Researcher: The target is a four-helix bundle protein from Bacteroidota: MDKFKLEERLIDFAANIILFCNDVDKSYAGNHLVGQIVRSSTSPALNYGEAQSAESKKDFVHKMGICLKELRETLNCLKIIEKAKLILNPELVTTLKKEANELISIFVSSLKTAKTNSEIKNR

The starting design is a 69-residue minibinder: DEEDEEDEEDFREAIFMVEQLYDVVTSAAEPMRENELTEEQFEELVEQAHEQLPGLSLEDLREALEMVR

Folding the sequences together gives this model.
Amino acid sequence: MDKFKLEERLIDFAANIILFCNDVDKSYAGNHLVGQIVRSSTSPALNYGEAQSAESKKDFVHKMGICLKELRETLNCLKIIEKAKLILNPELVTTLKKEANELISIFVSSLKTAKTNSEIKNR
Amino acid sequence: DEEDEEDEEDFREAIFMVEQLYDVVTSAAEPMRENELTEEQFEELVEQAHEQLPGLSLEDLREALEMVR
Repeated sequence: MDKFKLEERLIDFAANIILFCNDVDKSYAGNHLVGQIVRSSTSPALNYGEAQSAESKKDFVHKMGICLKELRETLNCLKIIEKAKLILNPELVTTLKKEANELISIFVSSLKTAKTNSEIKNR
Repeated sequence: DEEDEEDEEDFREAIFMVEQLYDVVTSAAEPMRENELTEEQFEELVEQAHEQLPGLSLEDLREALEMVR
């Protein structure tokens, strides 16, 4: 796989979240959640980009953990927006939730692998 | 303290593992989005993923694919 595929997918996800935010109700709650989700959805692309230039495996794993945390926050924001009916067409949020779940799965599995290898690593 | 060459190799291996997981998870997610799978069909996807990435246990791959079901 091209080593930039995951970074590009994280960038595309953030962009799709930003476009999605145009359809969120402009109430006080809607505007608040838009502010939160824009920050949490853009952070993974930035941290994963920095992780590729990390100074150590420990620093890389740390930045990967930040990506996972922010993706989970993004997924929860999407769920809140949906349950509060702050978007009229729930199909828009369904696609983004599925994408977030796939990204979360990748980071969870990557972190499990890094922790297991650290415990067994002899070299 | 002068040496980070070993750490750089470990770091590059970690990146390659992430990219391999990306390919495995995204390839398995497509059939699950198109169809609701039986448990037998799901387990076959887990086994196929394990054949592509045997460095991860079946349980770790099963958990990863369960997140995307």

How does it sit?

Modeller: Its first helix lays F11, A14, I15 and V18 against target F60, and Y22 and V25 against target I106. Its third helix meets the target around S105 and K112. All structures and binding effects here are computed, not measured.

Researcher: Binder E6 has no stable contact, and V25 touches target I106. Does E6→S + V25→L weaken the interaction?

Modeller: No, the predicted interaction is essentially unaffected, so the start remains our reference, the best design so far. S6 makes no stable contact either, L25 only grazes target S109, and binder V18 loses target Y48.

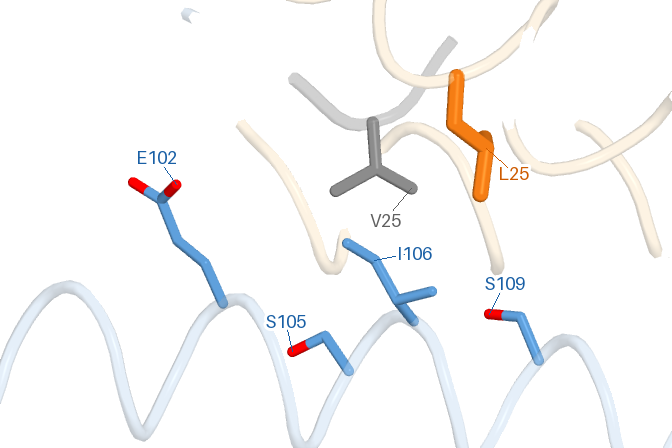
V25→L near target I106 and S109, with the old side chain gray, the new one orange and target residues blue. Each close-up shows one of several predicted models, with close polar atoms joined by dashes; the text follows the consensus of the predictions, so the two can differ.

Researcher: Binder V18 nestles against target Y48, F60 and M64. Is complex formation favoured or disfavoured by V18→S?

Modeller: Disfavoured in the prediction, with no reliable pose. A small polar serine probably suits that hydrophobic patch poorly.

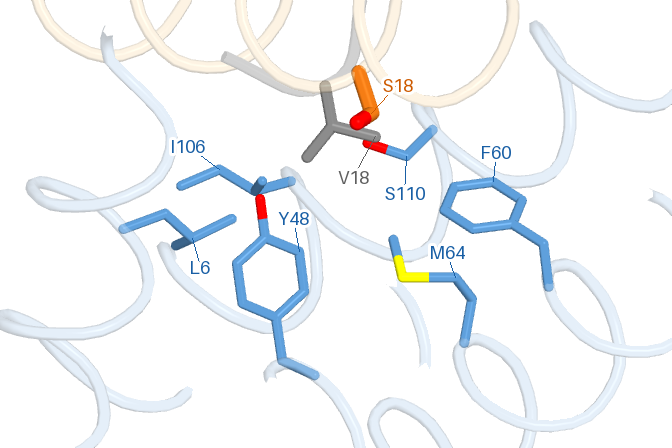
V18→S beside target Y48, F60 and M64.

Researcher: Binder F11 touches target A54, S56, K57 and F60, while binder D60 grazes target K112. True or false: F11→L + D60→V makes a weaker binder.

Modeller: False, it is predicted to bind more strongly and becomes the reference. L11 touches target A54 and F60, and V60 meets target S109, though binder A29 loses target E102. Replacing a charge with a nonpolar contact may help, but neither mutation can be credited alone.

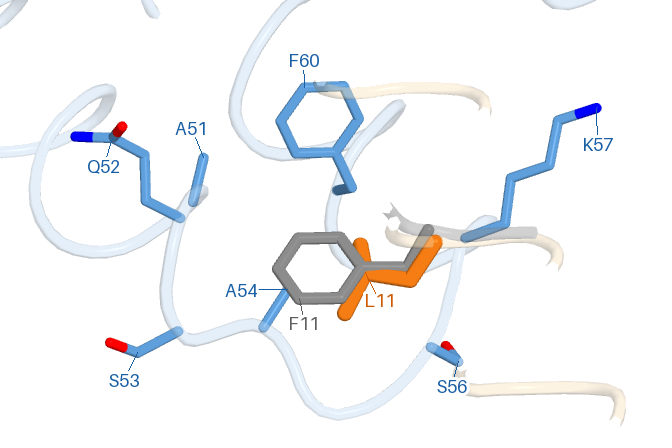
F11→L near target A54, S56, K57 and F60.

Researcher: Binder T26 brushes target R9, E102 and I106, and E63 forms a salt bridge with target K112. Does T26→N + E63→W weaken the interaction?

Modeller: Yes, the modelled interaction weakens. N26 hydrogen-bonds to target R9, and W63 lies against target V108, S109 and K112. That may not repay the lost salt bridges, both at position 63 and between binder D23 and target K5.

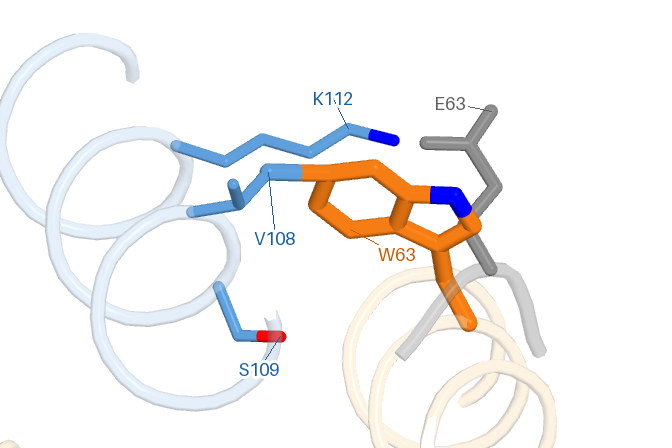
E63→W beside target V108, S109 and K112.

Researcher: Binder I15 rests on target F60. Does I15→M favour or disfavour the complex?

Modeller: It is predicted to favour it, and this mutant becomes the reference. M15 keeps target F60 and adds Q52, plausibly through its longer, flexible chain. Binder T26 also gains a hydrogen bond to target R9, and A29 regains target E102.

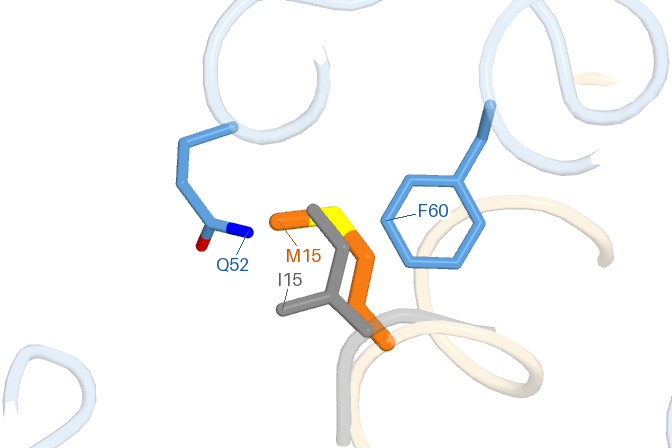
I15→M with target Q52 and F60.

Researcher: Binder D10 touches target K57 and pairs with K121, while T26 has that bond to target R9. True or false: D10→V + T26→W weakens binding.

Modeller: True, predicted binding is far weaker, and no dependable pose emerges. Valine cannot form the salt bridge and tryptophan may be too bulky, but their effects cannot be separated.

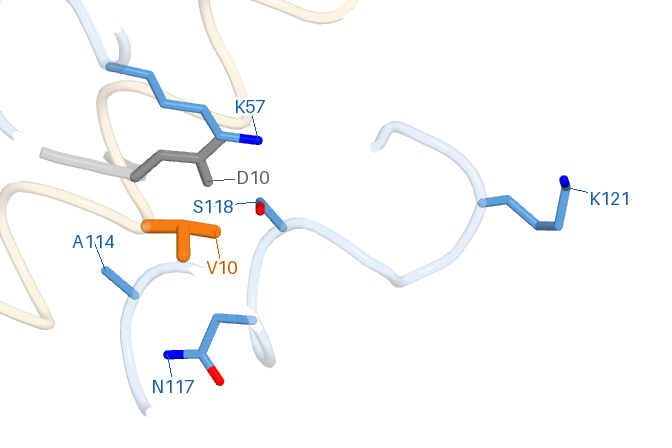
D10→V near target K57 and K121.

Researcher: Does D10→E, at that same contact with target K57 and K121, weaken the interaction?

Modeller: No, the computed interaction hardly changes, and the reference keeps D10. E10 leaves target K57 but preserves the K121 salt bridge, suggesting that either acid serves here.

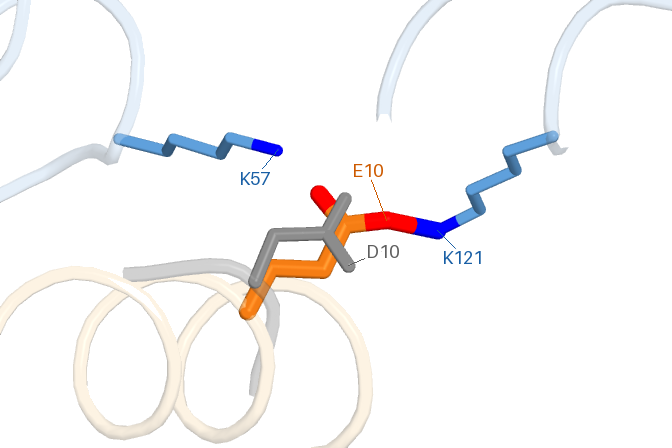
D10→E with target K57 and K121.

Researcher: Binder A14 touches target F60. Is complex formation favoured or disfavoured by A14→F?

Modeller: Neither, by prediction, so A14 stays. F14 reaches target K57, F60, V61, S110 and A114, but other contacts go, including binder E13's salt bridge to target K121. Gains and losses may cancel.

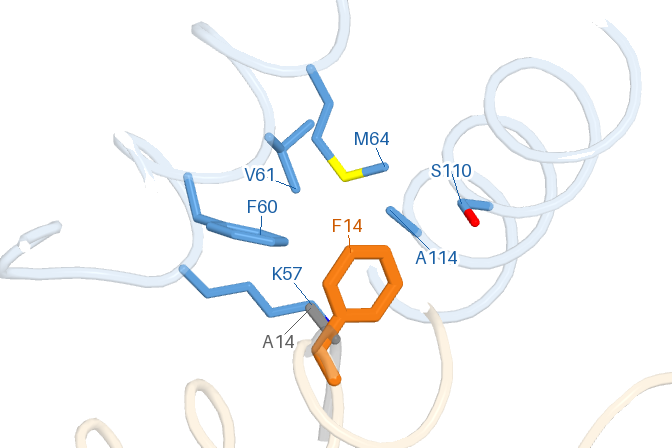
A14→F among target K57, F60, V61, S110 and A114.

Researcher: Binder D23 touches target M1 and forms a salt bridge with K5. True or false: D23→V makes a weaker binder.

Modeller: True, it is expected to be weaker. V23 finds no lasting contact. Losing the charge pair probably outweighs the hydrogen bonds that binder E19 gains.

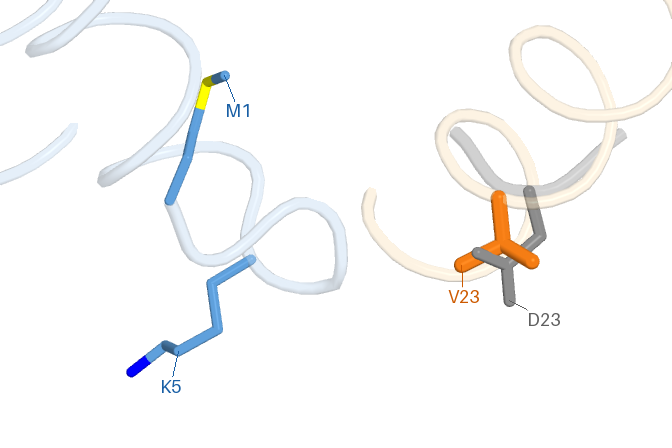
D23→V near target M1 and K5.

Researcher: Binder V25 sits against target I106, and loop residue L56 against target T113. Does V25→N + L56→S weaken the interaction?

Modeller: Yes, greatly in the prediction, leaving the pose uncertain. Both mutations make hydrophobic contact residues polar, and either could be responsible.

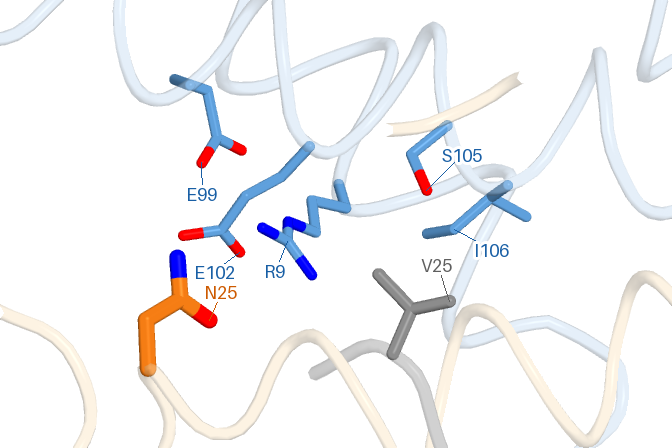
V25→N laid onto the earlier design's pose, near target E102, S105 and I106.

Researcher: Binder A29 touches target E102. Is the complex favoured or disfavoured by A29→L?

Modeller: Disfavoured, as modelled. L29 still touches target E102, but binder T26 loses its bond to target R9, and binder M67 leaves target V108. The larger side chain may shift the surrounding fit.

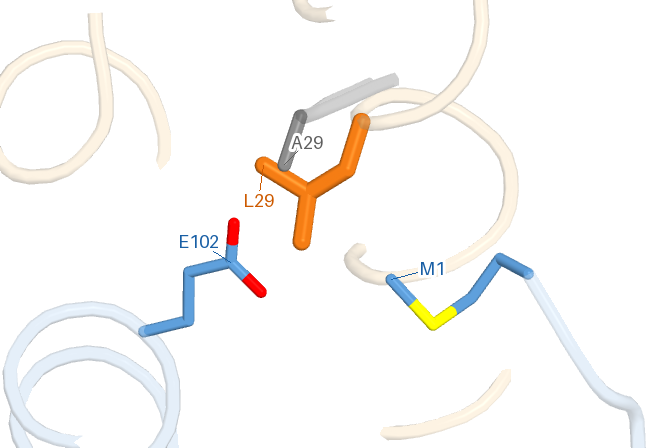
A29→L with target M1 and E102.

Researcher: Binder L11 now touches target A54, S56, K57 and F60, and Y22 spans target K5, L6, R9 and I106. True or false: L11→R + Y22→A weakens binding.

Modeller: True, computed binding weakens. R11 hydrogen-bonds to the target backbone at Q52 and A54 and still touches F60, while A22 retains only target I106. Losing the aromatic ring is a plausible cause, though this mutant does not isolate it.

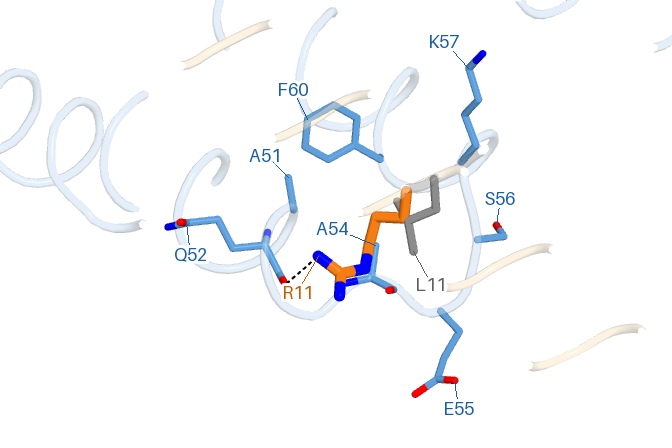
L11→R near target Q52, A54 and F60.

Researcher: Binder M15 contacts target Q52 and F60, and V25 contacts target I106. Does M15→Q + V25→E weaken the interaction?

Modeller: Yes, the predicted loss is large, with no trustworthy pose. An amide beside the target's aromatic ring, a charge beside its isoleucine, or both may be costly to bury.

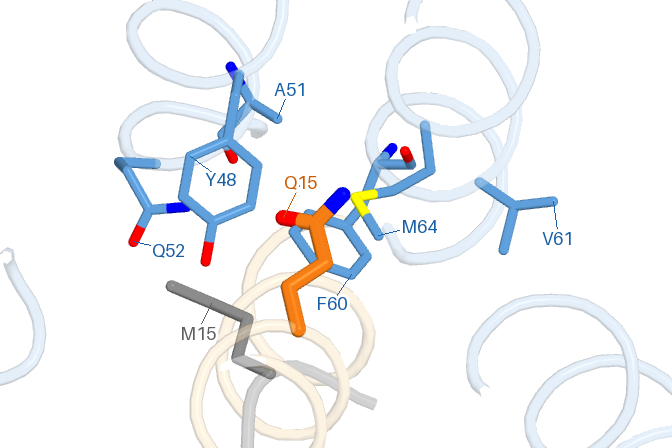
M15→Q laid onto the earlier design's pose, near target Q52 and F60.

Researcher: Binder V60, on the third helix, touches target S109. Is complex formation favoured or disfavoured by V60→M?

Modeller: Favoured in the prediction, making this mutant the reference. M60 touches the same serine, so the contacts alone do not explain the gain.

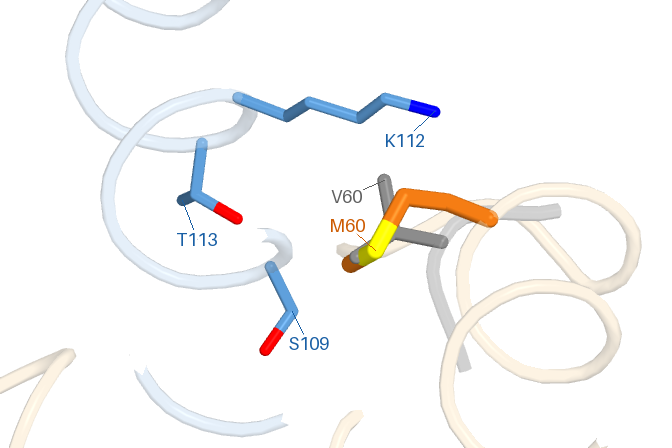
V60→M beside target S109, K112 and T113.

Researcher: Binder D10 still meets target K57 and K121, and A14 meets target F60. True or false: D10→E + A14→F makes a weaker binder.

Modeller: True, it is modelled as weaker. E10 forms salt bridges with both lysines and F14 spreads from target K57 to A114, but binder V18 loses target Y48 and F60. The ring may crowd out that neighbour.

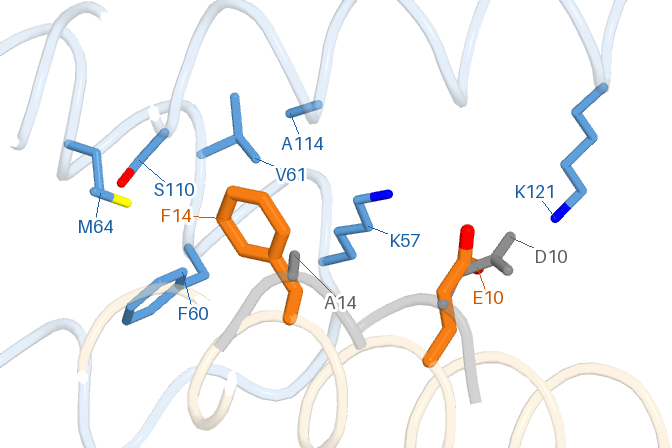
D10→E + A14→F near target K57, F60, M64 and K121.

Researcher: Does A14→F alone, replacing the alanine against target F60, weaken this reference's interaction?

Modeller: Yes, predicted binding falls sharply. F14 contacts a broad patch including target M64 and T113, but binder D10, E13 and V18 lose target K57, K121 and F60, respectively. The same mutation is neutral with binder V60, and less harmful alongside E10, so tolerance for the ring seems to depend on the rest of the binder. The contacts do not fully explain why.

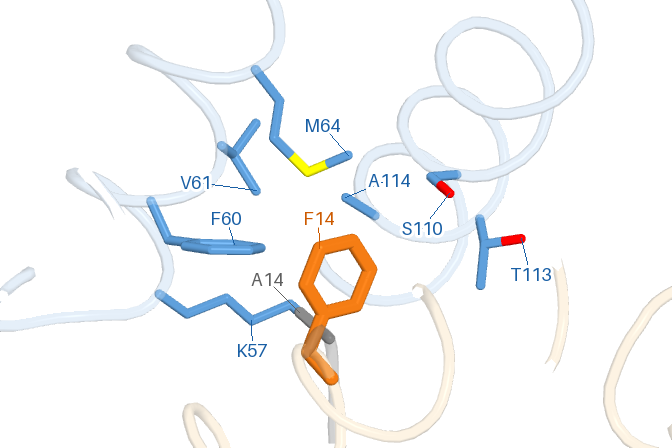
A14→F among target F60, V61, M64, T113 and A114.

Researcher: Which design is best overall?

Modeller: The one carrying F11→L + I15→M + D60→M, predicted to bind far better than the start, with a confidently modelled interface: DEEDEEDEEDLREAMFMVEQLYDVVTSAAEPMRENELTEEQFEELVEQAHEQLPGLSLEMLREALEMVR

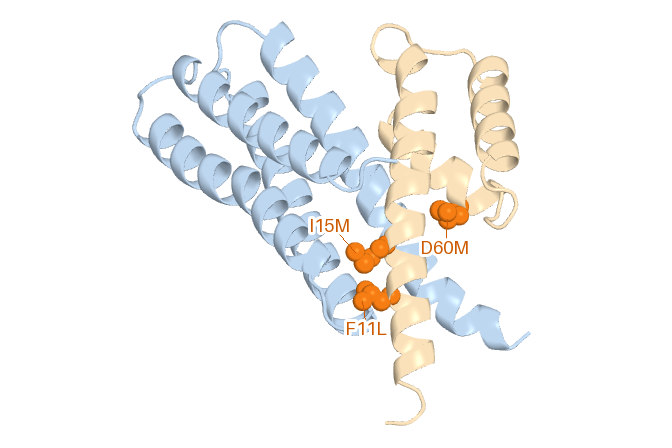
The final complex, with the target pale blue, the binder pale orange and side chains that differ from the start as orange spheres.

Researcher: What does this target want from a binder?

Modeller: The predictions favour nonpolar side chains around target F60: binder L11, a small A14, a flexible M15 and V18. Around target I106 they favour keeping binder Y22 and a hydrophobic residue at 25, with L56 against target T113, although that evidence comes from paired mutations. Against target S109, they prefer methionine to valine at binder position 60.

They also favour keeping acids opposite the target's lysines, most clearly binder D23 near target K5, and more tentatively positions 10 and 63 near target K121 and K112. Binder T26 supplies a hydrogen bond to target R9. Avoid making the hydrophobic contacts polar, removing those acids, or adding bulk at binder positions 14 and 29, where a larger side chain can cost contacts elsewhere.